The binder covers a patch of a bacterial META domain protein made mostly of β-strands, with an exposed strand edge and a few flanking loops. It is a 75-residue minibinder that pairs its first strand with that edge and lays its first helix across the neighboring sheet. All structures and binding effects here come from computation, not measurement.

Target sequence: MRWMATLLMVCALATGCESDKDNGGGGKLVGTKWRLQAWSASSLDPTRFNITAEFGDAQISGTAAVNLYGGPYTASDGNFSVGDLYITQMAGSEAAMRAEAIYMDLLGQARHYEVTGTTLTLRNASHQTTLVFRSTGQKIPEF

Starting binder: QKIIYIDFGKSPDDPDYRELIKYFFRIVAESNNGRKFILTENNARKIIRYMKKKGFSDRKIKDFIEYLRRNAKQQ

Structure prediction before any mutation:
């Protein structure tokens, strides 16, 4: 399973869904699916691992390299946070288990989000980019 | 926020548990309005019904509900 760049993202409420509706420091997360492409951690290339995030109405979930994870999130006006995260306990390679730990930690630190085109960026409380995802979702219907 | 580890029994590789885990995460989000997990009687019934529909054995259902009960008590 590889990270794939994909098409334009959904506007949140208005008609006319284009990437330019995502440039207000937020954008729509509900119904979107993502694969991790880059992170602020230094030693591992995250694209080597199956690290994904998908957003429902109130839930983030995905694969954190080895295990499935999920939990509540909030996102509004470029502000982001996750609540308590639940994760399964399968064993994997040492590299994958380390990648999983790094991802879960960076996700828990996220406080800001931005969707621009097919890219989701998460930033920590200091506004430093920590996670960058590429969309893997289907085309989102225009309304 | 904290990370809560879930032990879904003795066979974490079982693909049936992947579908169960996705359903569990949905129940958590819907029941707690995005805050924290609380195992209620209604949640437990929904999970049991779903597991029966998917063909899980009574033993797997019992083990999973017992695991969830322990996890909710840890808070």
């Amino acid at each position: 399973m590889r990270w794939m760049a994909t098409l334009l993202m959904v506007c949140a409420l208005a008609t006319g869904c284009e990437s330019d509706k995502d440039n207000g420091g937020g954008g729509k997360l509900v119904g979107t699916k993502w694969r991790l492409q880059a992170w602020s951690a230094s030693s591992l290339d995250p694209t080597r691992f199956n690290i994904t995030a998908e957003f429902g109405d109130a839930q983030i979930s995905g694969t954190a390299a080895v295990n499935l994870y999920g939990g509540p999130y909030t996102a509004s006006d470029g502000n982001f946070s996750v609540g308590d995260l639940y994760i399964t306990q399968m064993a994997g390679s040492e590299a994958a288990m380390r990648a999983e730990a790094i991802y879960m930690d960076l996700l828990g630190q996220a406080r800001h989000y931005e969707v621009t085109g097919t890219t989701l960026t998460l930033r920590n409380a200091s506004h430093q980019t920590t996670l960058v995802f590429r969309s893997t979702g289907q085309k989102i219907p225009e309304f | 926020q904290k990370i809560i580890y879930i032990d879904f029994g003795k066979s974490p590789d079982d693909p049936d548990y992947r579908e169960l885990i996705k359903y569990f995460f949905r129940i958590v989000a819907e029941s707690n309005n995005g805050r924290k997990f609380i195992l209620t009687e209604n949640n437990a019934r929904k999970i049991i019904r779903y597991m029966k529909k998917k063909g899980f054995s009574d033993r797997k259902i019992k083990d999973f509900i017992e695991y969830l009960r322990r996890n909710a008590k840890q808070q």

At the start, binder Lys2, Ile4 and Ile6 form backbone hydrogen bonds with target Leu85 and Ile87, while the helix faces target Leu68 and Tyr86. Every substitution is in the binder, and each mutant is compared with its parent, the best design up to that point.

## Mutant 1: the first strand and a loop

Do Gln1→Asn, Ile4→Val, Tyr5→Gln and Gly34→Ala together impair binding?

Result: Yes, predicted binding is impaired. In the parent, Gln1 hydrogen-bonds to the backbone of target Gly108, Ile4 rests on target Asp84 and Tyr86, and Tyr5 on target Ile87 and Gln89. The mutant has no reliable docked position, so the cause cannot be traced.

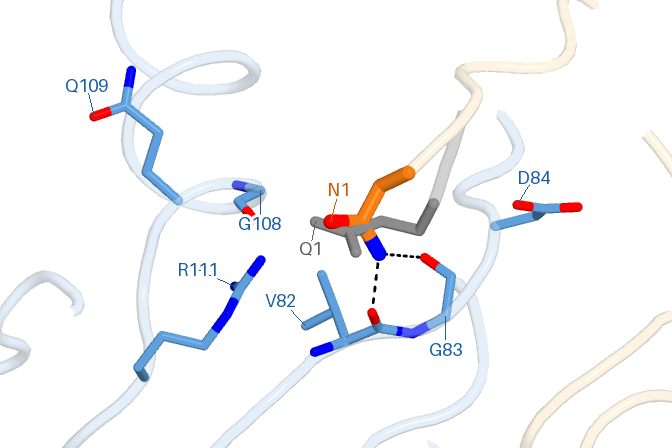
Gln1→Asn near target Val82, Gly83 and Gly108, with the old side chain gray, the new one orange and target residues blue. These views use one predicted model apiece and draw its polar contacts as dashes; only those that persist from model to model count as bonds in the text.

## Mutant 2: scattered positions

Where does a mutant with Gln1→Met, Ile4→Val, Gly34→Ser and Tyr67→Thr land relative to the parent?

Result: Above it in predicted binding. Met1 gives up glutamine's hydrogen bond but reaches target Leu85, a plausible partner for a greasy side chain. Val4 preserves the strand pairing, the Ser34 backbone hydrogen-bonds to target Tyr86, and position 67 stays off the interface. Credit cannot be divided, and all four carry forward.

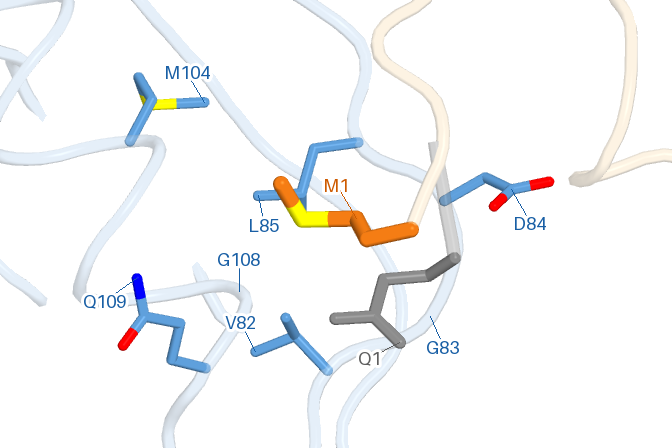
Gln1→Met beside target Val82, Leu85 and Gly108.

## Mutant 3: strand and helix

Are Lys2→Pro, Ile3→Gly, Ile6→Lys and Val28→Ile a gain, a loss or a wash?

Result: A large predicted loss, with no dependable placement on the target. Proline lacks the backbone NH used in strand pairing, glycine removes the side chain that met target Ile87 and Met104, and lysine brings a charge where Ile6 met target Tyr86. Any of these could contribute.

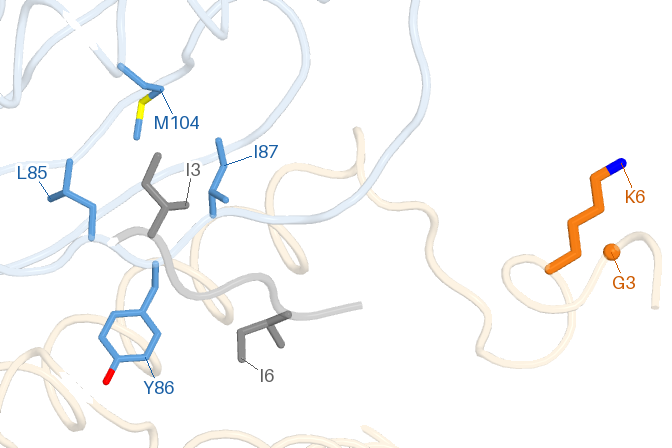
Ile6→Lys and Ile3→Gly, overlaid on the parent's pose, near target Tyr86, Ile87 and Met104.

## Mutant 4: mid-helix

Is Phe25→Gln likely to harm binding?

Result: Yes, it is predicted to be harmful. The phenylalanine ring spreads across target Leu68, Tyr69, Gly70, Tyr86 and Ile87. Glutamine holds on only to Tyr86, and its new hydrogen bond there apparently cannot replace that broad nonpolar coverage.

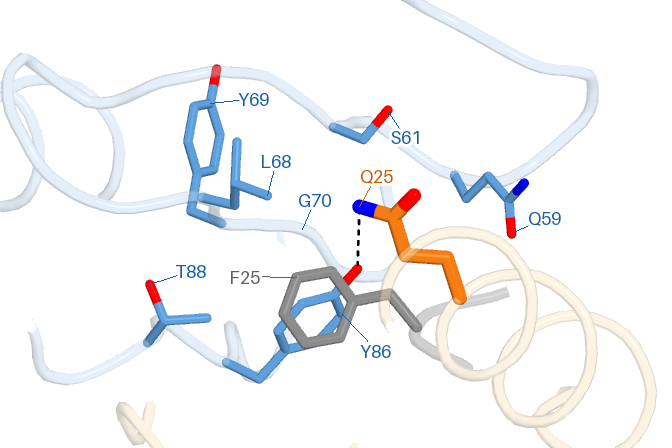
Phe25→Gln among target Leu68, Tyr69, Gly70 and Tyr86.

## Mutant 5: the loop before the helix

Does Pro12→Ala impair binding?

Result: No, it improves predicted binding. Proline touched target Met90; alanine keeps that contact and adds target Thr88, while binder Asp13 also reaches Met90. A small residue without proline's ring may let the loop settle closer. Ala12 joins the parent.

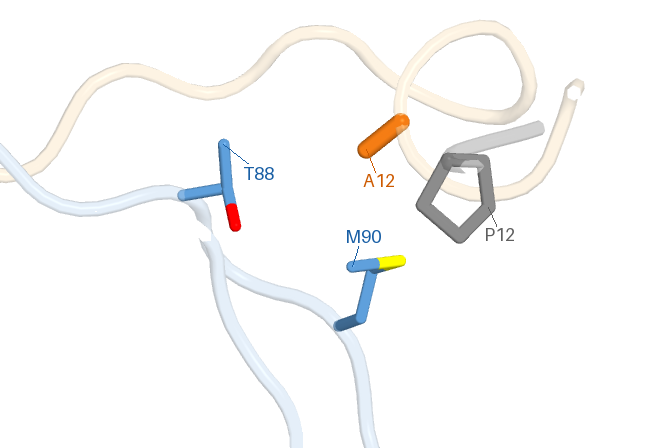
Pro12→Ala next to target Thr88 and Met90.

## Mutant 6: a flexible side chain at 25

Where does Phe25→Met land relative to the parent?

Result: Far below it in predicted binding. Methionine retains target Leu68, Tyr69 and Tyr86 but loses Gly70, Ile87 and Thr88. Being hydrophobic seems insufficient here, perhaps because a flat ring suits the surface over a glycine better than a flexible chain does.

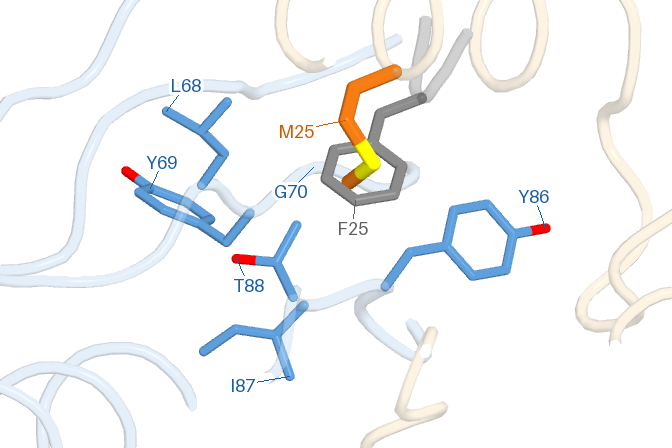
Phe25→Met near target Leu68, Tyr69, Tyr86 and Ile87.

## Mutant 7: aromatics and an arginine

Do Tyr5→Ser, Arg18→Leu, Phe37→Met and Tyr50→Phe add up to a gain, a loss or a wash?

Result: A large loss is predicted. Ser5 no longer reaches target Ile87, and Met37 lets go of target Tyr86. Leu18 still meets target Leu68, and position 50 stays clear of the target. Thinner packing may be responsible, but no substitution is isolated.

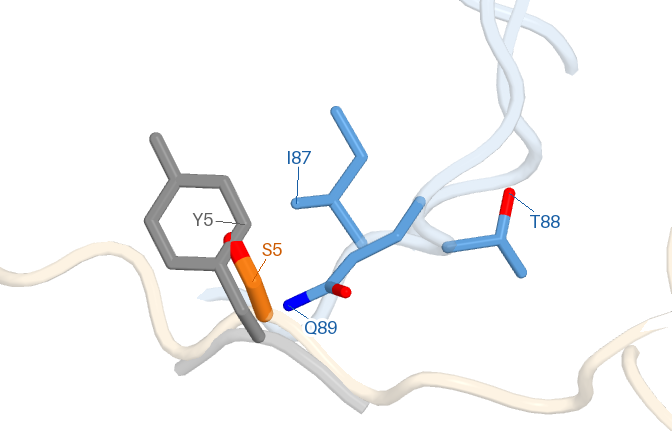
Tyr5→Ser beside target Ile87, Thr88 and Gln89.

## Mutant 8: adding rings

Are Glu19→Phe, Arg26→His, Phe37→Trp and Tyr50→Trp likely to be harmful?

Result: Yes, predicted binding falls sharply. Phe19 and Trp50 pick up Phe143 at the target's C-terminus, His26 hydrogen-bonds to target Gln59, and Trp37 stays on target Tyr86. Hydrogen bonds from binder Glu30 to Gln59 and binder Asn32 to Tyr86 disappear, but the contacts do not clearly explain so large a drop.

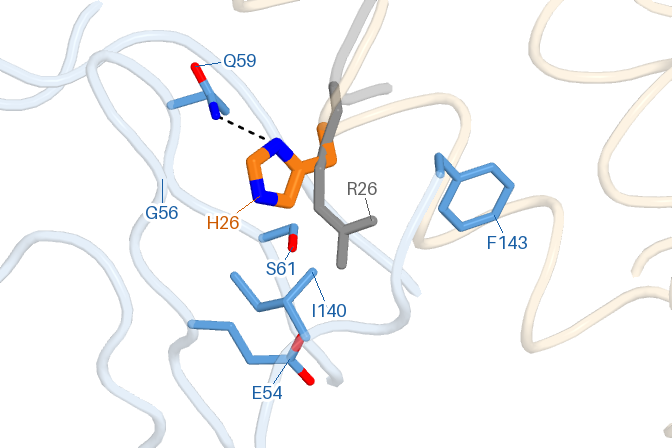
Arg26→His near target Glu54, Gln59 and Phe143.

## Mutant 9: a charge on the strand

Does Tyr5→Lys impair binding?

Result: No, predicted binding is left intact. Lysine lies against target Ile87 and Gln89 as tyrosine did, presumably using its hydrocarbon stem, so a ring looks unnecessary. The parent keeps Tyr5.

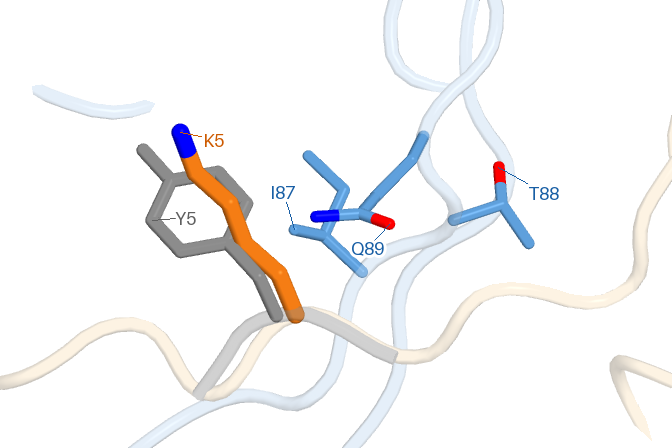
Tyr5→Lys alongside target Ile87 and Gln89.

## Mutant 10: around target Tyr86

Where do Phe25→Leu, Val28→Ser, Lys36→Tyr and Phe37→Val put the design relative to the parent?

Result: Far below it, by prediction. Leu25 keeps only target Tyr69 and Tyr86, and Ser28 loses its hold on Tyr86. Val37 still touches that ring, while Tyr36, like the lysine, just grazes it. Shrinking several neighbors at once probably leaves the patch poorly covered.

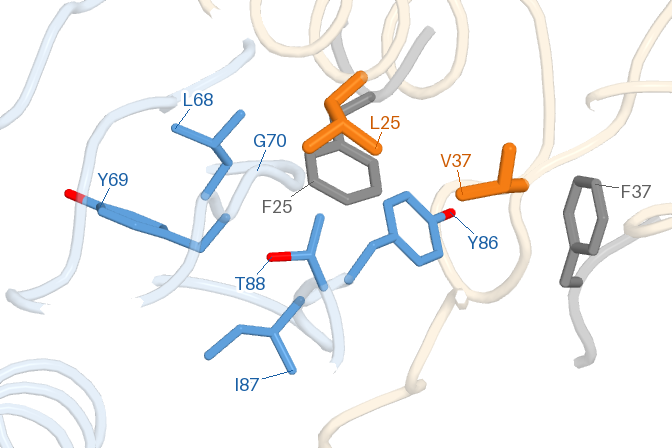
Phe25→Leu and Phe37→Val near target Leu68, Tyr69 and Tyr86.

## Mutant 11: acid to amide

Is Glu30→Gln a gain, a loss or a wash?

Result: A predicted wash. Glutamate hydrogen-bonded to target Gln59, whereas glutamine only brushes it. The bond from binder Asn32 to target Tyr86 also goes, suggesting that neither contributes much. Glu30 stays.

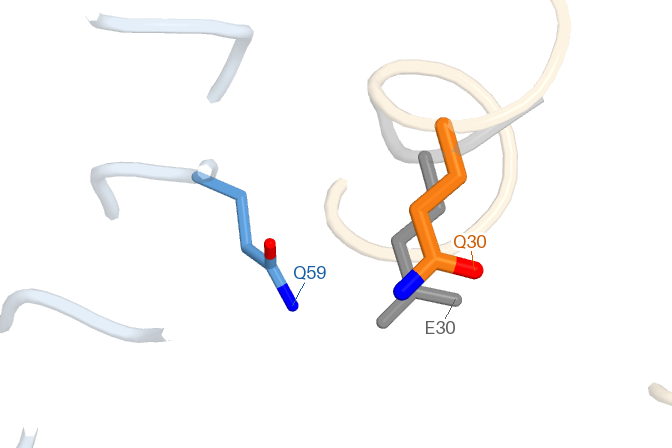
Glu30→Gln beside target Gln59.

## Mutant 12: a helix lysine

Is Lys22→Leu likely to harm binding?

Result: No, it is predicted to be beneficial. A salt bridge with target Glu54 gives way to packing against target Leu68, and binder Arg18 gains a hydrogen bond to target Thr63. Surface salt bridges compete with water, so extending the nonpolar patch may be worth more. Leu22 is carried forward.

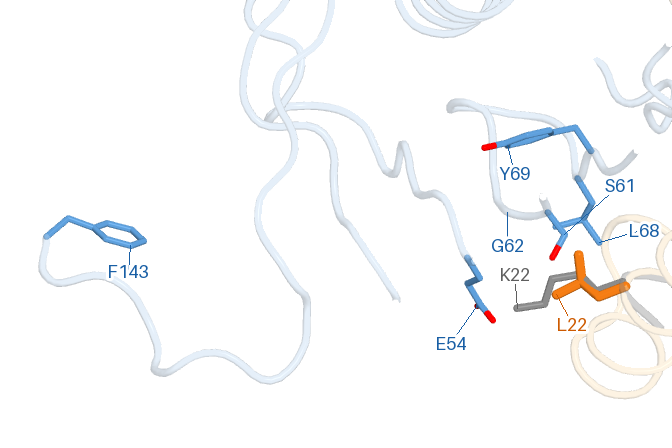
Lys22→Leu near target Glu54 and Leu68.

## Mutant 13: along the helix

Do Asp13→Lys, Arg18→Gln, Val28→Gln and Ala29→Val impair binding?

Result: No, predicted binding improves. Val29 adds target Gln59 to alanine's contacts with target Gly71 and Pro72, possibly filling spare room. Lys13, Gln18 and Gln28 keep their positions' packing on target Met90, Leu68 and Tyr86, respectively. Some contacts vanish, including Arg18's hydrogen bond, so the source of the gain is uncertain. All four enter the parent.

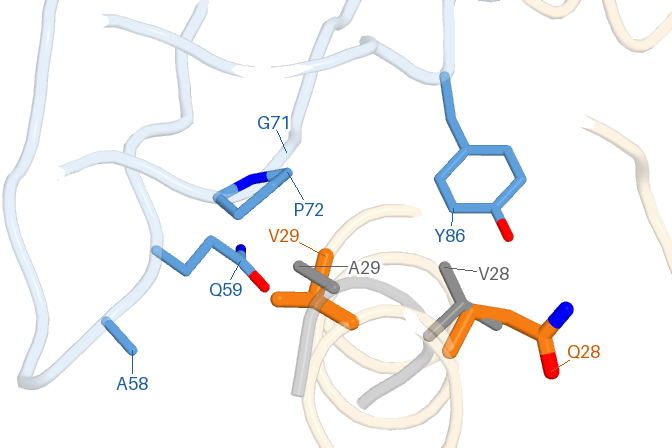
Ala29→Val and Val28→Gln near target Gln59, Gly71, Pro72 and Tyr86.

## Mutant 14: a branched side chain at 25

Where does Phe25→Leu alone land relative to the parent?

Result: Below it in predicted binding. Leucine covers much of the ring's footprint but misses target Ile87, as glutamine and methionine did. A new salt bridge from binder Arg26 to target Glu54 does not make up the difference, which again suggests that the ring's reach matters.

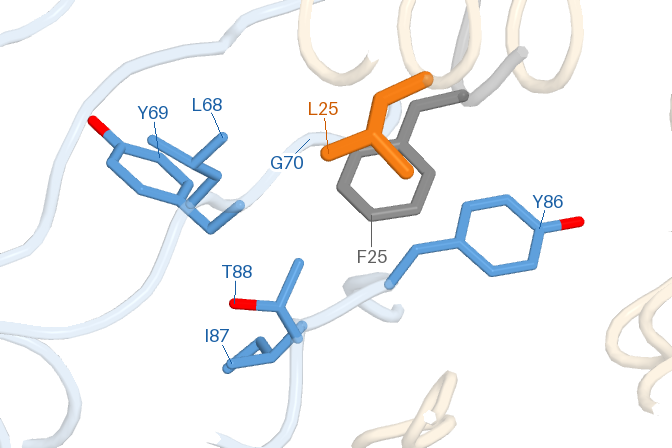
Phe25→Leu among target Leu68, Gly70, Tyr86 and Ile87.

## Mutant 15: removing a hydroxyl

Is Tyr5→Phe a gain, a loss or a wash?

Result: A wash is predicted. In this parent, tyrosine only skims target Ile87, Thr88 and Gln89. Phenylalanine settles against Gln89 to no clear benefit, so the hydroxyl seems dispensable. Tyr5 remains.

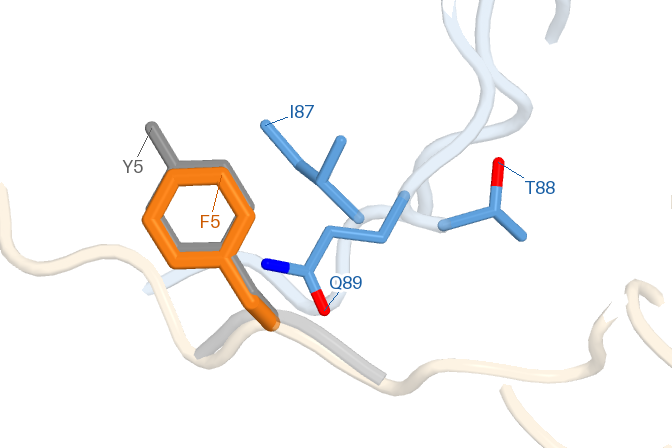
Tyr5→Phe next to target Ile87, Thr88 and Gln89.

## Mutant 16: back to the loop

Is Ala12→Arg likely to harm binding?

Result: Yes, harm is predicted. Arginine still touches target Met90, but binder Lys13 loses that contact and binder Phe25 loses target Ile87, despite some new packing elsewhere. A long, charged side chain may disturb the fit that alanine allows.

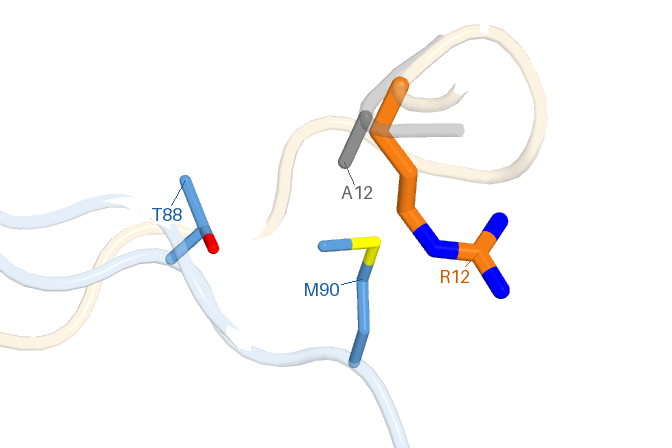
Ala12→Arg beside target Thr88 and Met90.

## Mutant 17: the N-terminus and beyond

Do Met1→Tyr, Lys2→Ala, Gln18→Asp and Lys36→Ile impair binding?

Result: Yes, predicted binding is badly impaired. Tyr1 trades contact with target Leu85 for a hydrogen bond to the backbone of target Met104. Ala2 keeps its backbone bonds but stops packing against target Asp84, Asp18 stays on target Leu68, and Ile36 makes no lasting contact. Binder Ile6 also loses its backbone pairing with target Gln89, so a loosened strand is one possible cause.

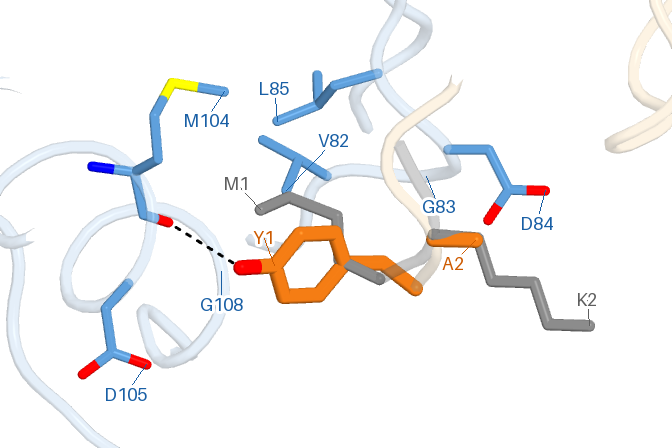
Met1→Tyr and Lys2→Ala near target Asp84, Leu85, Met104 and Gly108.

## The design and its lessons

The best design overall is mutant 13, which also inherits the substitutions of mutants 2, 5 and 12. It is predicted to bind far better than the starting binder, and its interface is modelled with confidence.

Final binder: MKIVYIDFGKSAKDPDYQELILYFFRIQVESNNSRKFILTENNARKIIRYMKKKGFSDRKIKDFIETLRRNAKQQ

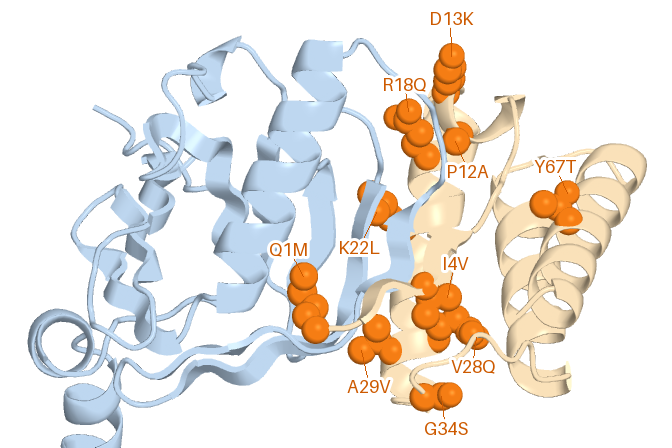
The final complex, with the target pale blue, the binder pale orange and side chains that differ from the start as orange spheres.

The predictions favor a binder that extends the target's sheet, with the backbones of binder positions 2, 4 and 6 paired to target Leu85, Ile87 and Gln89. The best design lines this edge with nonpolar side chains: Met1, Ile3, Val4 and Ile6. Proline, glycine and a charge at position 6 look risky, though they were only tried together. Position 5 is more forgiving, accepting tyrosine, phenylalanine or lysine.

On the helix, the clearest preference is for phenylalanine at binder position 25, spanning the target from Leu68 to Ile87. Glutamine, methionine and leucine all weaken predicted binding. Leucine at binder position 22, against target Leu68, is favored over a salt-bridging lysine. Gln28 on target Tyr86 and Val29 by target Pro72 have support only as part of a group. In the binder's loop, alanine at position 12 suits target Met90 better than proline or arginine.

Overall, the predictions favor intact strand pairing and close nonpolar packing around target Leu68 and Tyr86, and argue against giving up that packing for an extra hydrogen bond or salt bridge.